Design review of an antibody Fv against a glutathione S-transferase N-terminal domain protein

The target was a glutathione S-transferase N-terminal domain-containing protein, with this sequence: MGITLYALEGCPYCEKVHDALQEHGVDYETEWTAALHSERNEVKRVSGSRTVPVIVDEERGVTMSESANILDYVEKTLAAES

The site was mostly helical and rich in acidic side chains. The starting Fv was: VH: QVQLQESGPGLVKPSETLSLTCTVSGFSVSFFNLHWVRQAPGKGLEWLGVIWSSGTTTYNTPFTSRLTISVDTSKNQFSLKLSSVTAADTAVYYCARGAHLALAHWGQGTLVTVSS VL: EIVLTQSPDFQSVTPKEKVTITCRASQSVRSFLHWYQQKPDQSPKLLIKHADTLESGIPSRFSGSGSGTDFTLTINSLEAEDAATYYCQQSLSILETFGQGTKLEIK

The predicted pose of the binder on its target:
Amino acid sequence: MGITLYALEGCPYCEKVHDALQEHGVDYETEWTAALHSERNEVKRVSGSRTVPVIVDEERGVTMSESANILDYVEKTLAAES
Amino acid sequence: QVQLQESGPGLVKPSETLSLTCTVSGFSVSFFNLHWVRQAPGKGLEWLGVIWSSGTTTYNTPFTSRLTISVDTSKNQFSLKLSSVTAADTAVYYCARGAHLALAHWGQGTLVTVSS
Amino acid sequence: EIVLTQSPDFQSVTPKEKVTITCRASQSVRSFLHWYQQKPDQSPKLLIKHADTLESGIPSRFSGSGSGTDFTLTINSLEAEDAATYYCQQSLSILETFGQGTKLEIK
């Protein structure tokens, strides 16, 4: 519990992460970010950059950016727990 | 059990729009990512695009101006429209459903010939 | 675009032999590389997902390995029914791609 995905609607990289999380039955919440890059203050605060997707796993103490990294994390860590 | 089946005209004239429907059973089109892949005779597989469960689409670069993938949830179907076709679009067209980011379920394929 | 290059394009093989097919990606796809088998006039069939995970119902003579850019599909003891065209596919990029295919025929 306590998994948050920072995402932008219509972002293909985000869609891949949503798909992976949903296919493995991972419980998570989506925090929708601003379309304008300069206005993505919360994702910058959490991850250090204004890019999406970003996953935060509070239980494991993980904050991770870049869809490739997040997909690895979902498949190798979160799928094994679910 | 999961099944996908393509349907549509087998012959399309050049410059017209190729239109195909994939009818699915064993799952709802609204909950999965749904792909179109084609294969020209004697050639390899070519990924065309996907419609995500959100309704967002992603198209392979050569097709961005001609391809539309859409969903009809009331009929549990998704479709492909490819406009301005030429003989180069002659192929077997497959619909497929993703699972774990792989294409685990495929339709049987339907040949579409583009000819005068 | 991530280009997948398979080797060989074609191989004539003898039953019971070990067969190895390679797939090289133009940039890293991590482990998001999948293998498909396609027999004449049939749809592709998923054999291996995520580089090394055998799909349910696929014979254990099939195996996969690799990560990053270099991947291998192995058929440990080829059977006549394994004559087919094999494709690799990557799903890491938003633009998914297939390799050009490797056709195996029985001698």

One stretch of the site ran from Gly10 to His24, the other from Ala68 to Lys76. Numbering is sequential along each chain; binder residues are marked VH or VL, and unmarked residues are the target's. All structures and binding changes were computed, not measured. Each round edited the parent, the best design so far.

Round 1 changed VL phenylalanine 32, which lay against Leu71, Asp72 and Glu75, to tyrosine. The variant was predicted to bind more weakly. It had no reliable pose, so the cost of the added hydroxyl went unexplained.

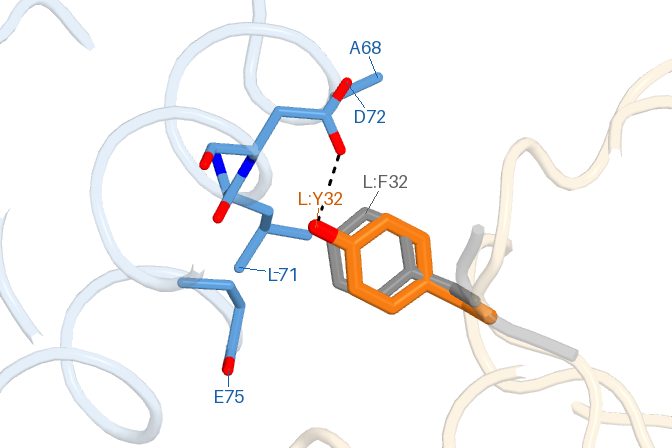
VL phenylalanine 32 to tyrosine near Leu71, Asp72 and Glu75, with the old side chain gray, the new one orange and target residues blue. Only one of the repeated predictions is pictured each time, with dashes for its possible hydrogen bonds; the text follows the consensus of the predictions, so the two can differ.

Round 2 changed VH tryptophan 52, which covered Glu15, Lys16 and Asp19, to tyrosine. Predicted binding was about the same, and the parent stayed. The smaller ring packed only against Glu15, suggesting that an aromatic group could serve without the full reach of tryptophan.

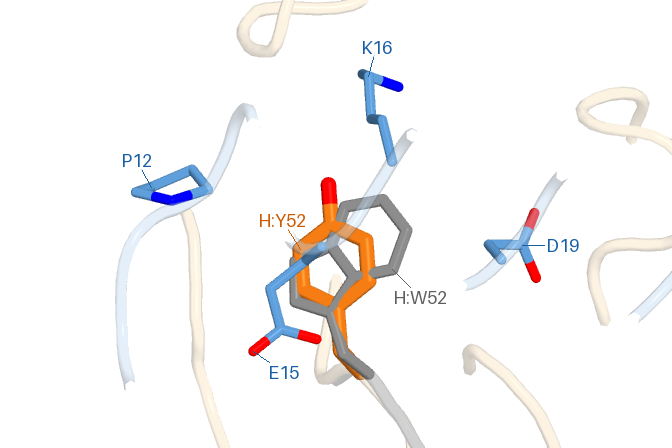
VH tryptophan 52 to tyrosine beside Glu15, Lys16 and Asp19.

In round 3, VL leucine 92, resting on Ala68, became tyrosine. By the model, this variant was far less likely to bind. Its placement was uncertain, and the long, rigid ring may not have fitted the space the leucine filled.

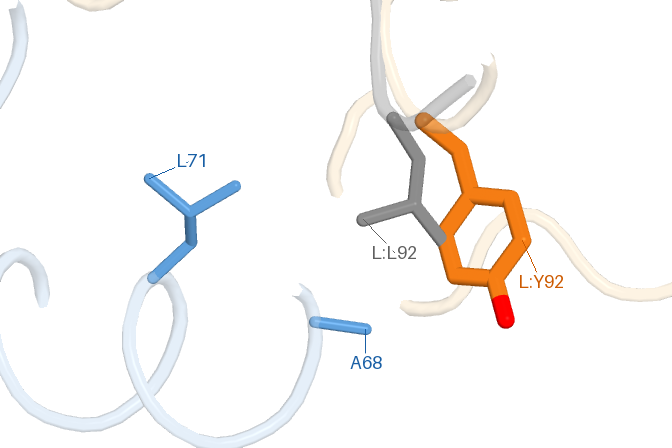
VL leucine 92 to tyrosine near Ala68 and Leu71.

Round 4 took VH threonine 56 to glutamine. The threonine touched Gly10 and Glu15 and hydrogen-bonded to the latter. The edit was computed to be strongly unfavorable, leaving no dependable complex. A long, flexible side chain may have been poorly suited to this close contact.

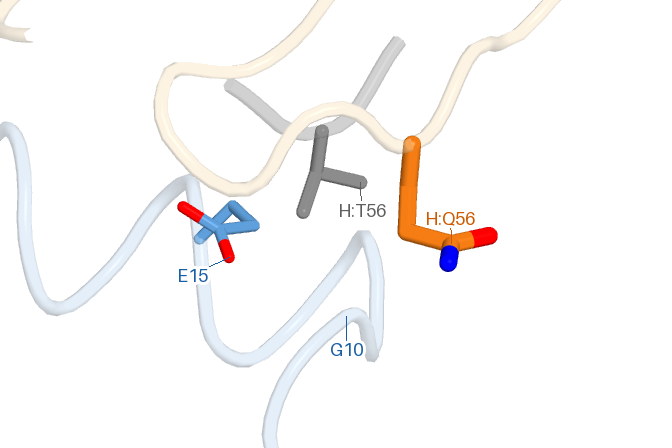
VH threonine 56 to glutamine beside Gly10 and Glu15.

Round 5 changed VH tryptophan 52, over Glu15, Lys16 and Asp19, to leucine. This was predicted to diminish binding sharply, and the Fv could not be placed reliably. Since tyrosine had been tolerated, the position probably needed a flat ring and not merely a hydrophobic group.

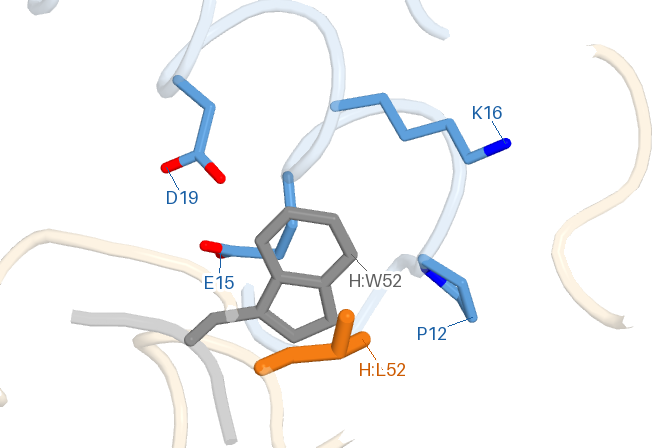
VH tryptophan 52 to leucine beside Glu15, Lys16 and Asp19.

In round 6, VH leucine 101, in contact with Leu71, became tryptophan. The variant was predicted to bind much more weakly. No trustworthy pose emerged, though crowding by the large indole was a plausible cause.

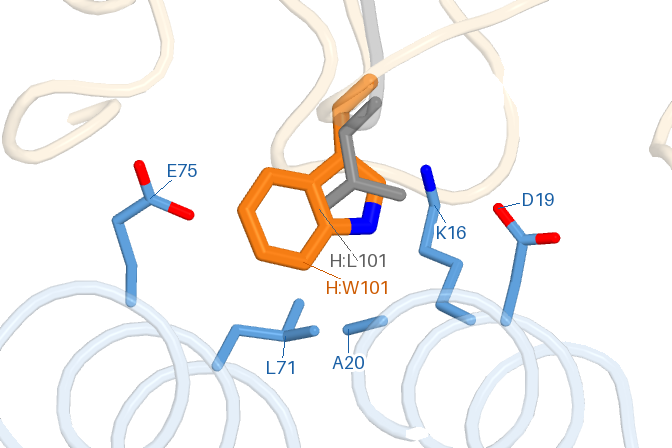
VH leucine 101 to tryptophan among Lys16, Asp19, Leu71 and Glu75.

Round 7 paired VH serine 54 to aspartate with VL serine 31 to lysine. The first serine hydrogen-bonded to Glu15, while the second grazed Asp72 and Lys76. The pair was computed to be highly unfavorable and gave no settled pose. Aspartate may have repelled Glu15, but neither edit was tested alone.

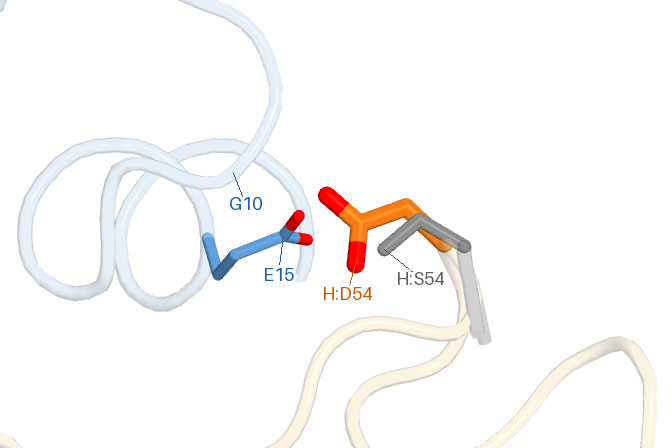
VH serine 54 to aspartate near Gly10 and Glu15, overlaid on the parent's pose.

Round 8 changed both VH leucine 101 and VL arginine 30 to asparagine. The leucine met Leu71; the arginine lay on Ala68, hydrogen-bonded to Asn69 and formed a salt bridge with Asp72. Predicted binding hardly moved, and the parent was retained. VH Asn101 only brushed Glu75, VL Asn30 hydrogen-bonded to Asp72, and VL Ile94 gained contact with Lys16. These contacts may have offset the losses.

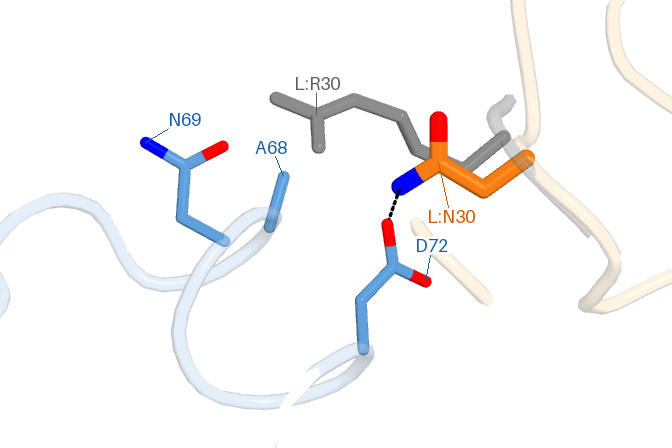
VL arginine 30 to asparagine beside Ala68, Asn69 and Asp72.

Round 9 changed VH glycine 98, at the edge of Glu23, and VL serine 31, at the edge of Asp72 and Lys76, to aspartate. The model made this variant far less likely to bind and could not position it with confidence. Either new carboxylate could have been repelled by its acidic neighbor.

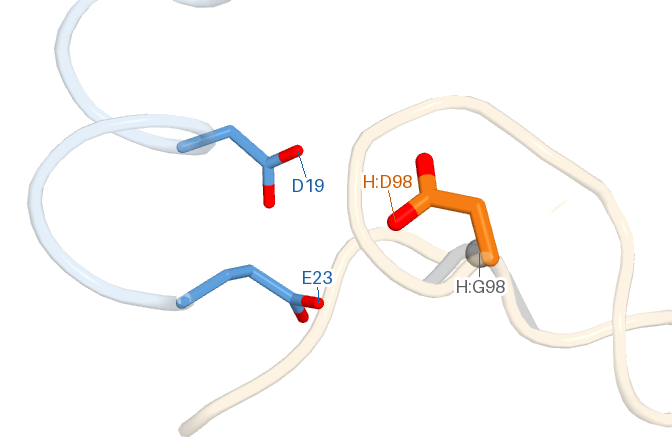
VH glycine 98 to aspartate near Asp19 and Glu23, overlaid on the parent's pose.

Round 10 changed only VL serine 31, lightly touching Asp72 and Lys76, to histidine. This was predicted to diminish binding greatly, with no reliable pose. Lysine, aspartate and histidine here had all appeared in poor variants, hinting that size mattered more than charge, although only histidine was isolated.

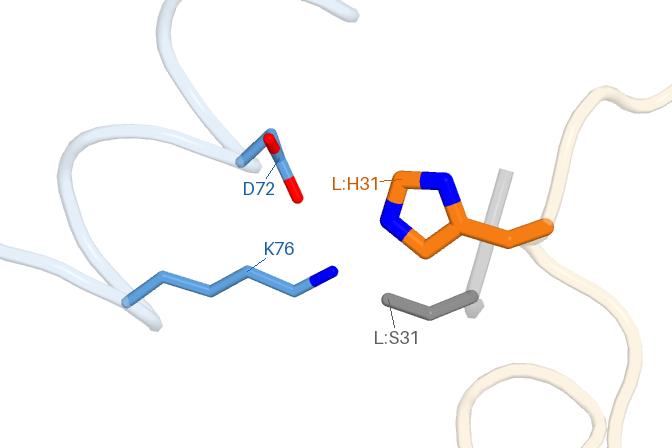
VL serine 31 to histidine near Asp72 and Lys76.

Round 11 combined VH alanine 99 to glutamate with VL arginine 30 to glycine. The alanine skimmed Glu23, and the arginine engaged Ala68, Asn69 and Asp72. Much weaker binding was predicted, and the pose was unresolved. An acid near Glu23, the loss of the arginine's contacts, or both could have been responsible.

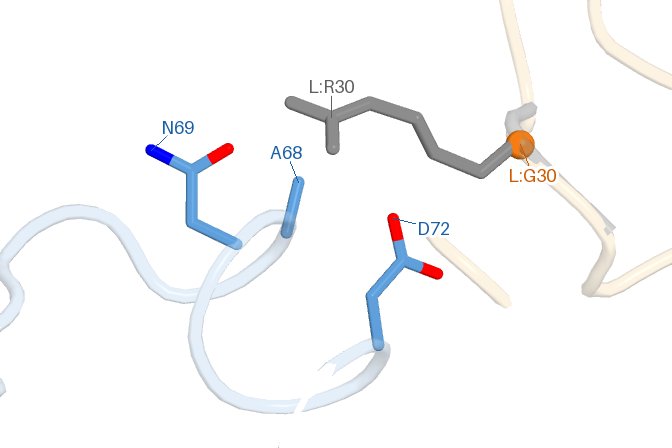
VL arginine 30 to glycine near Ala68, Asn69 and Asp72, overlaid on the parent's pose.

Round 12 joined VH tryptophan 52 to leucine with VL arginine 30 to glycine, altering the ring over Glu15, Lys16 and Asp19 and the partner of Asp72. The combination was computed to be very unfavorable, again without a credible pose. The leucine alone had been similarly costly, so the glycine's share was unknown.

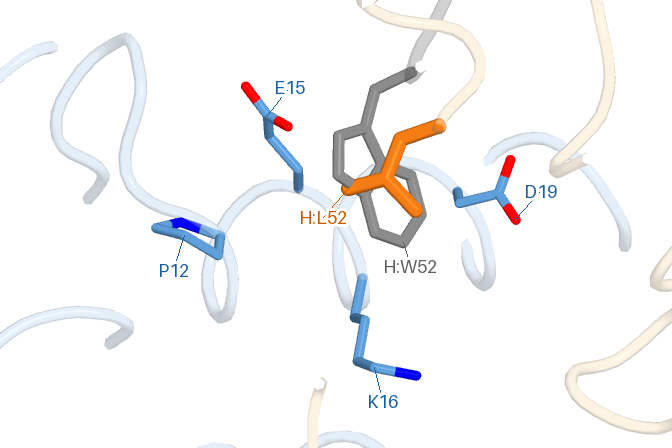
VH tryptophan 52 to leucine near Pro12, Glu15, Lys16 and Asp19.

Round 13 changed VH serine 53, which just reached Gln22, to arginine. The edit was predicted to boost binding greatly, and this variant became the parent. The arginine formed salt bridges with Asp19 and Glu23, and both packed against and hydrogen-bonded to Gln22, while VH Leu101 lost its packing against Leu71. A long, positive side chain probably reached an acidic patch that serine could not.

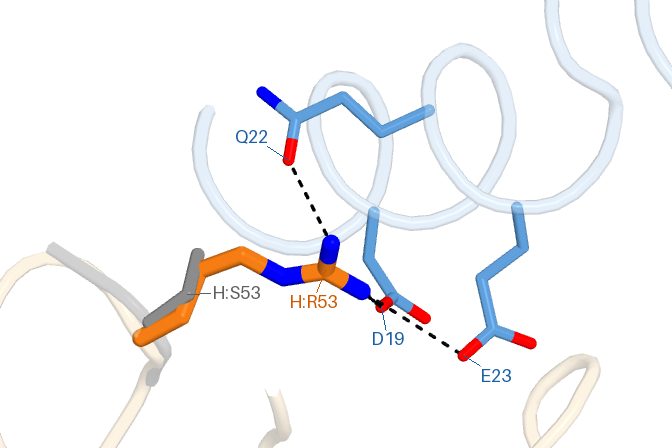
VH serine 53 to arginine beside Asp19, Gln22 and Glu23.

Round 14 combined VL phenylalanine 32 to tyrosine with VL serine 93 to aspartate. The ring sat against Leu71, Asp72 and Glu75, and the serine's backbone hydrogen-bonded to Lys16. The variant was predicted to bind more tightly, and both edits were kept. The tyrosine still packed against Leu71 and Glu75, adding hydrogen bonds to the backbone of Leu71 and Asp72 and to the Asp72 side chain. VL Asp93 only grazed Tyr13 and Lys16. The new bonds may have helped, but the same tyrosine had been unfavorable in round 1, so any benefit seemed to depend on VL Asp93, VH Arg53 or both.

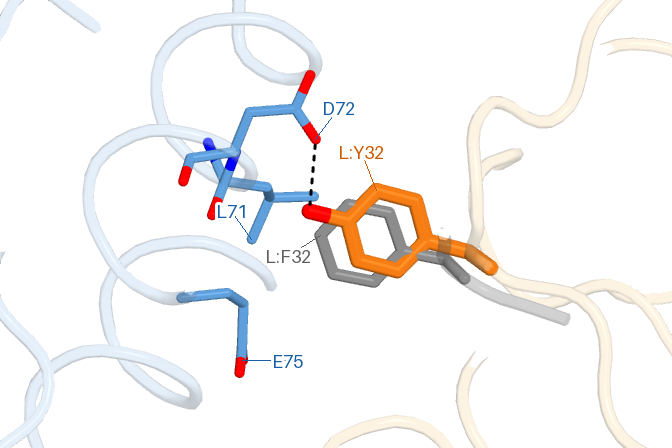
VL phenylalanine 32 to tyrosine beside Leu71, Asp72 and Glu75.

In round 15, VL serine 91, whose backbone hydrogen-bonded to Lys16, became glutamate. By the model, the variant was less likely to bind. That bond survived and VL Ile94 gained contact with Lys16, but the salt bridge from VL Glu96 to Lys16 disappeared, as did the backbone bond from VH His100 to Glu23. The extra acid may have disturbed an arrangement that already satisfied the lysine.

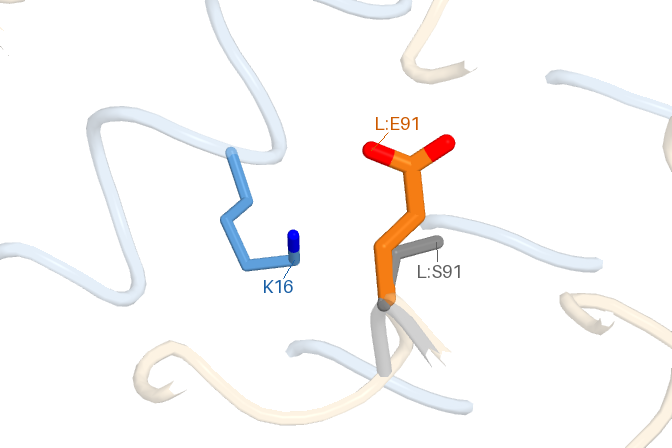
VL serine 91 to glutamate beside Lys16.

Round 16 changed VH phenylalanine 32 to histidine and VH asparagine 33 to alanine. The phenylalanine brushed Glu23, while the asparagine packed against and hydrogen-bonded to Asp19. The pair was computed to be favorable and was carried forward. The new residues made only slight contact with Glu23 and Asp19, respectively, but VH Trp52 gained packing against Asp19, and VL Arg30 against Asn69. The smaller alanine may have let its neighbors settle, though neither edit could be credited alone.

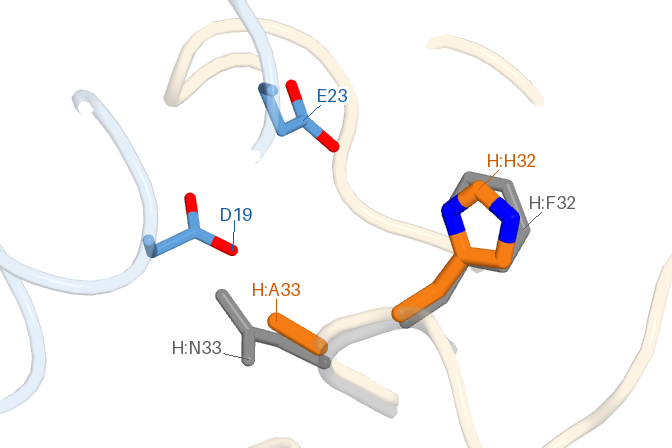
VH asparagine 33 to alanine and VH phenylalanine 32 to histidine near Asp19 and Glu23.

Round 17 changed VH threonine 56, on Gly10 and Glu15, to asparagine, and VL histidine 50, on Glu75, to lysine. The result was computed to be about neutral, and neither edit was kept. The asparagine preserved the hydrogen bond to Glu15, and the lysine formed a salt bridge with Glu75. Any gain may have been canceled as VH His100 lost its bond to Glu23 and VH Leu101 lost the Leu71 contact it had by then recovered.

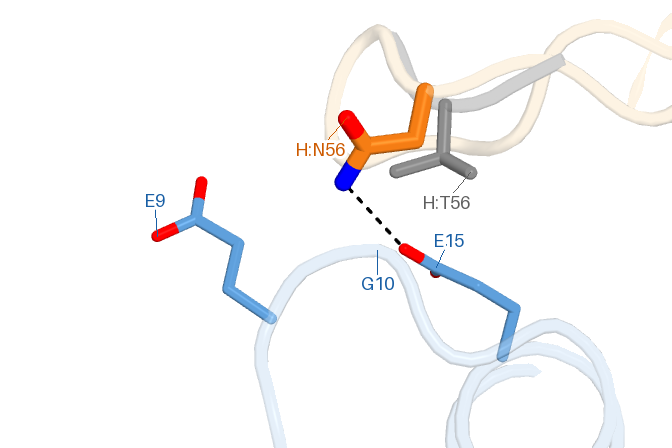
VH threonine 56 to asparagine near Glu9, Gly10 and Glu15.

Round 18 changed VH leucine 101, against Leu71, to aspartate, and VL histidine 50, against Glu75, to tyrosine. The variant was predicted to bind more weakly. The tyrosine hydrogen-bonded to Glu75, and the aspartate formed a salt bridge with Lys16 but sat close to Asp19. VH His32 gained a hydrogen bond to Glu23, while backbone bonds from VH His100 to Glu23 and VL Asp93 to Lys16 were lost. Charge repulsion and these losses may have outweighed the additions.

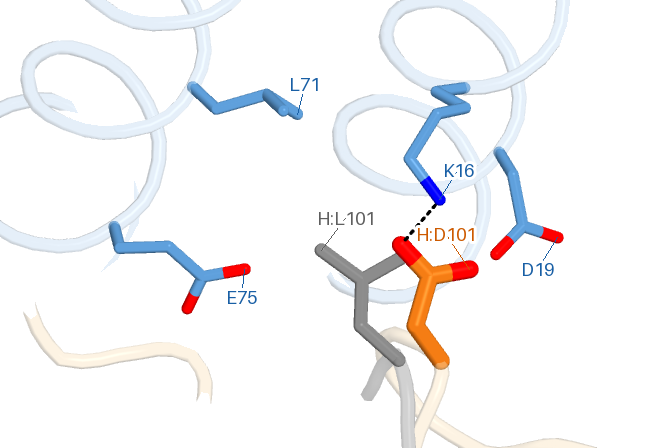
VH leucine 101 to aspartate among Lys16, Asp19, Leu71 and Glu75.

The best design was that of round 16, carrying VH His32, VH Ala33, VH Arg53, VL Tyr32 and VL Asp93. It had a confidently modelled interface and was predicted to bind far more tightly than the start. Its sequence was: VH: QVQLQESGPGLVKPSETLSLTCTVSGFSVSFHALHWVRQAPGKGLEWLGVIWRSGTTTYNTPFTSRLTISVDTSKNQFSLKLSSVTAADTAVYYCARGAHLALAHWGQGTLVTVSS VL: EIVLTQSPDFQSVTPKEKVTITCRASQSVRSYLHWYQQKPDQSPKLLIKHADTLESGIPSRFSGSGSGTDFTLTINSLEAEDAATYYCQQSLDILETFGQGTKLEIK

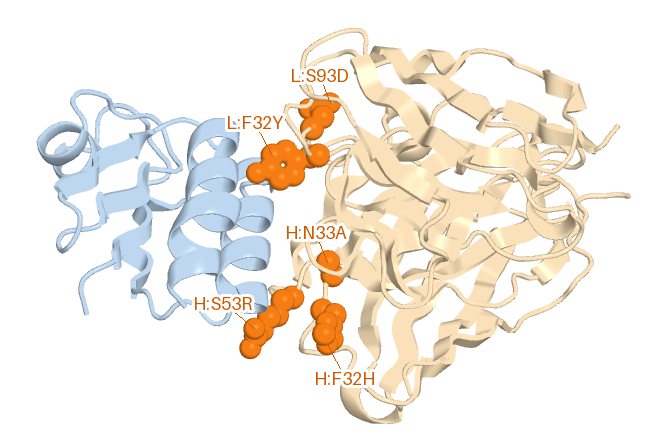
The final complex, with the target pale blue, the binder pale orange and side chains that differ from the start as orange spheres.

On the first stretch of the site, the predictions most clearly favored arginine at VH 53, which kept its hold on Gln22 in the best design, though its earlier salt bridges were no longer seen. They also favored an aromatic ring at VH 52, short neutral hydrogen-bond donors at VH 54 and 56 facing Glu15, and histidine with alanine at VH 32 and 33. Lys16 was held by VL Glu96 and the backbone of VL 91 and 93.

On the second stretch, they favored a hydrogen-bond donor at VL 30 for Asp72, leucine at VL 92 against Ala68, and a modest, uncharged side chain at VH 101 near Leu71. Tyrosine at VL 32 was favored only alongside VL Asp93 and VH Arg53. The predictions argued against added bulk at VL 31, VL 92, VH 56 and VH 101 and against glutamate at VL 91. With less certainty, since those edits came in pairs, they also argued against new acids facing Glu15, Asp19, Glu23 or Asp72.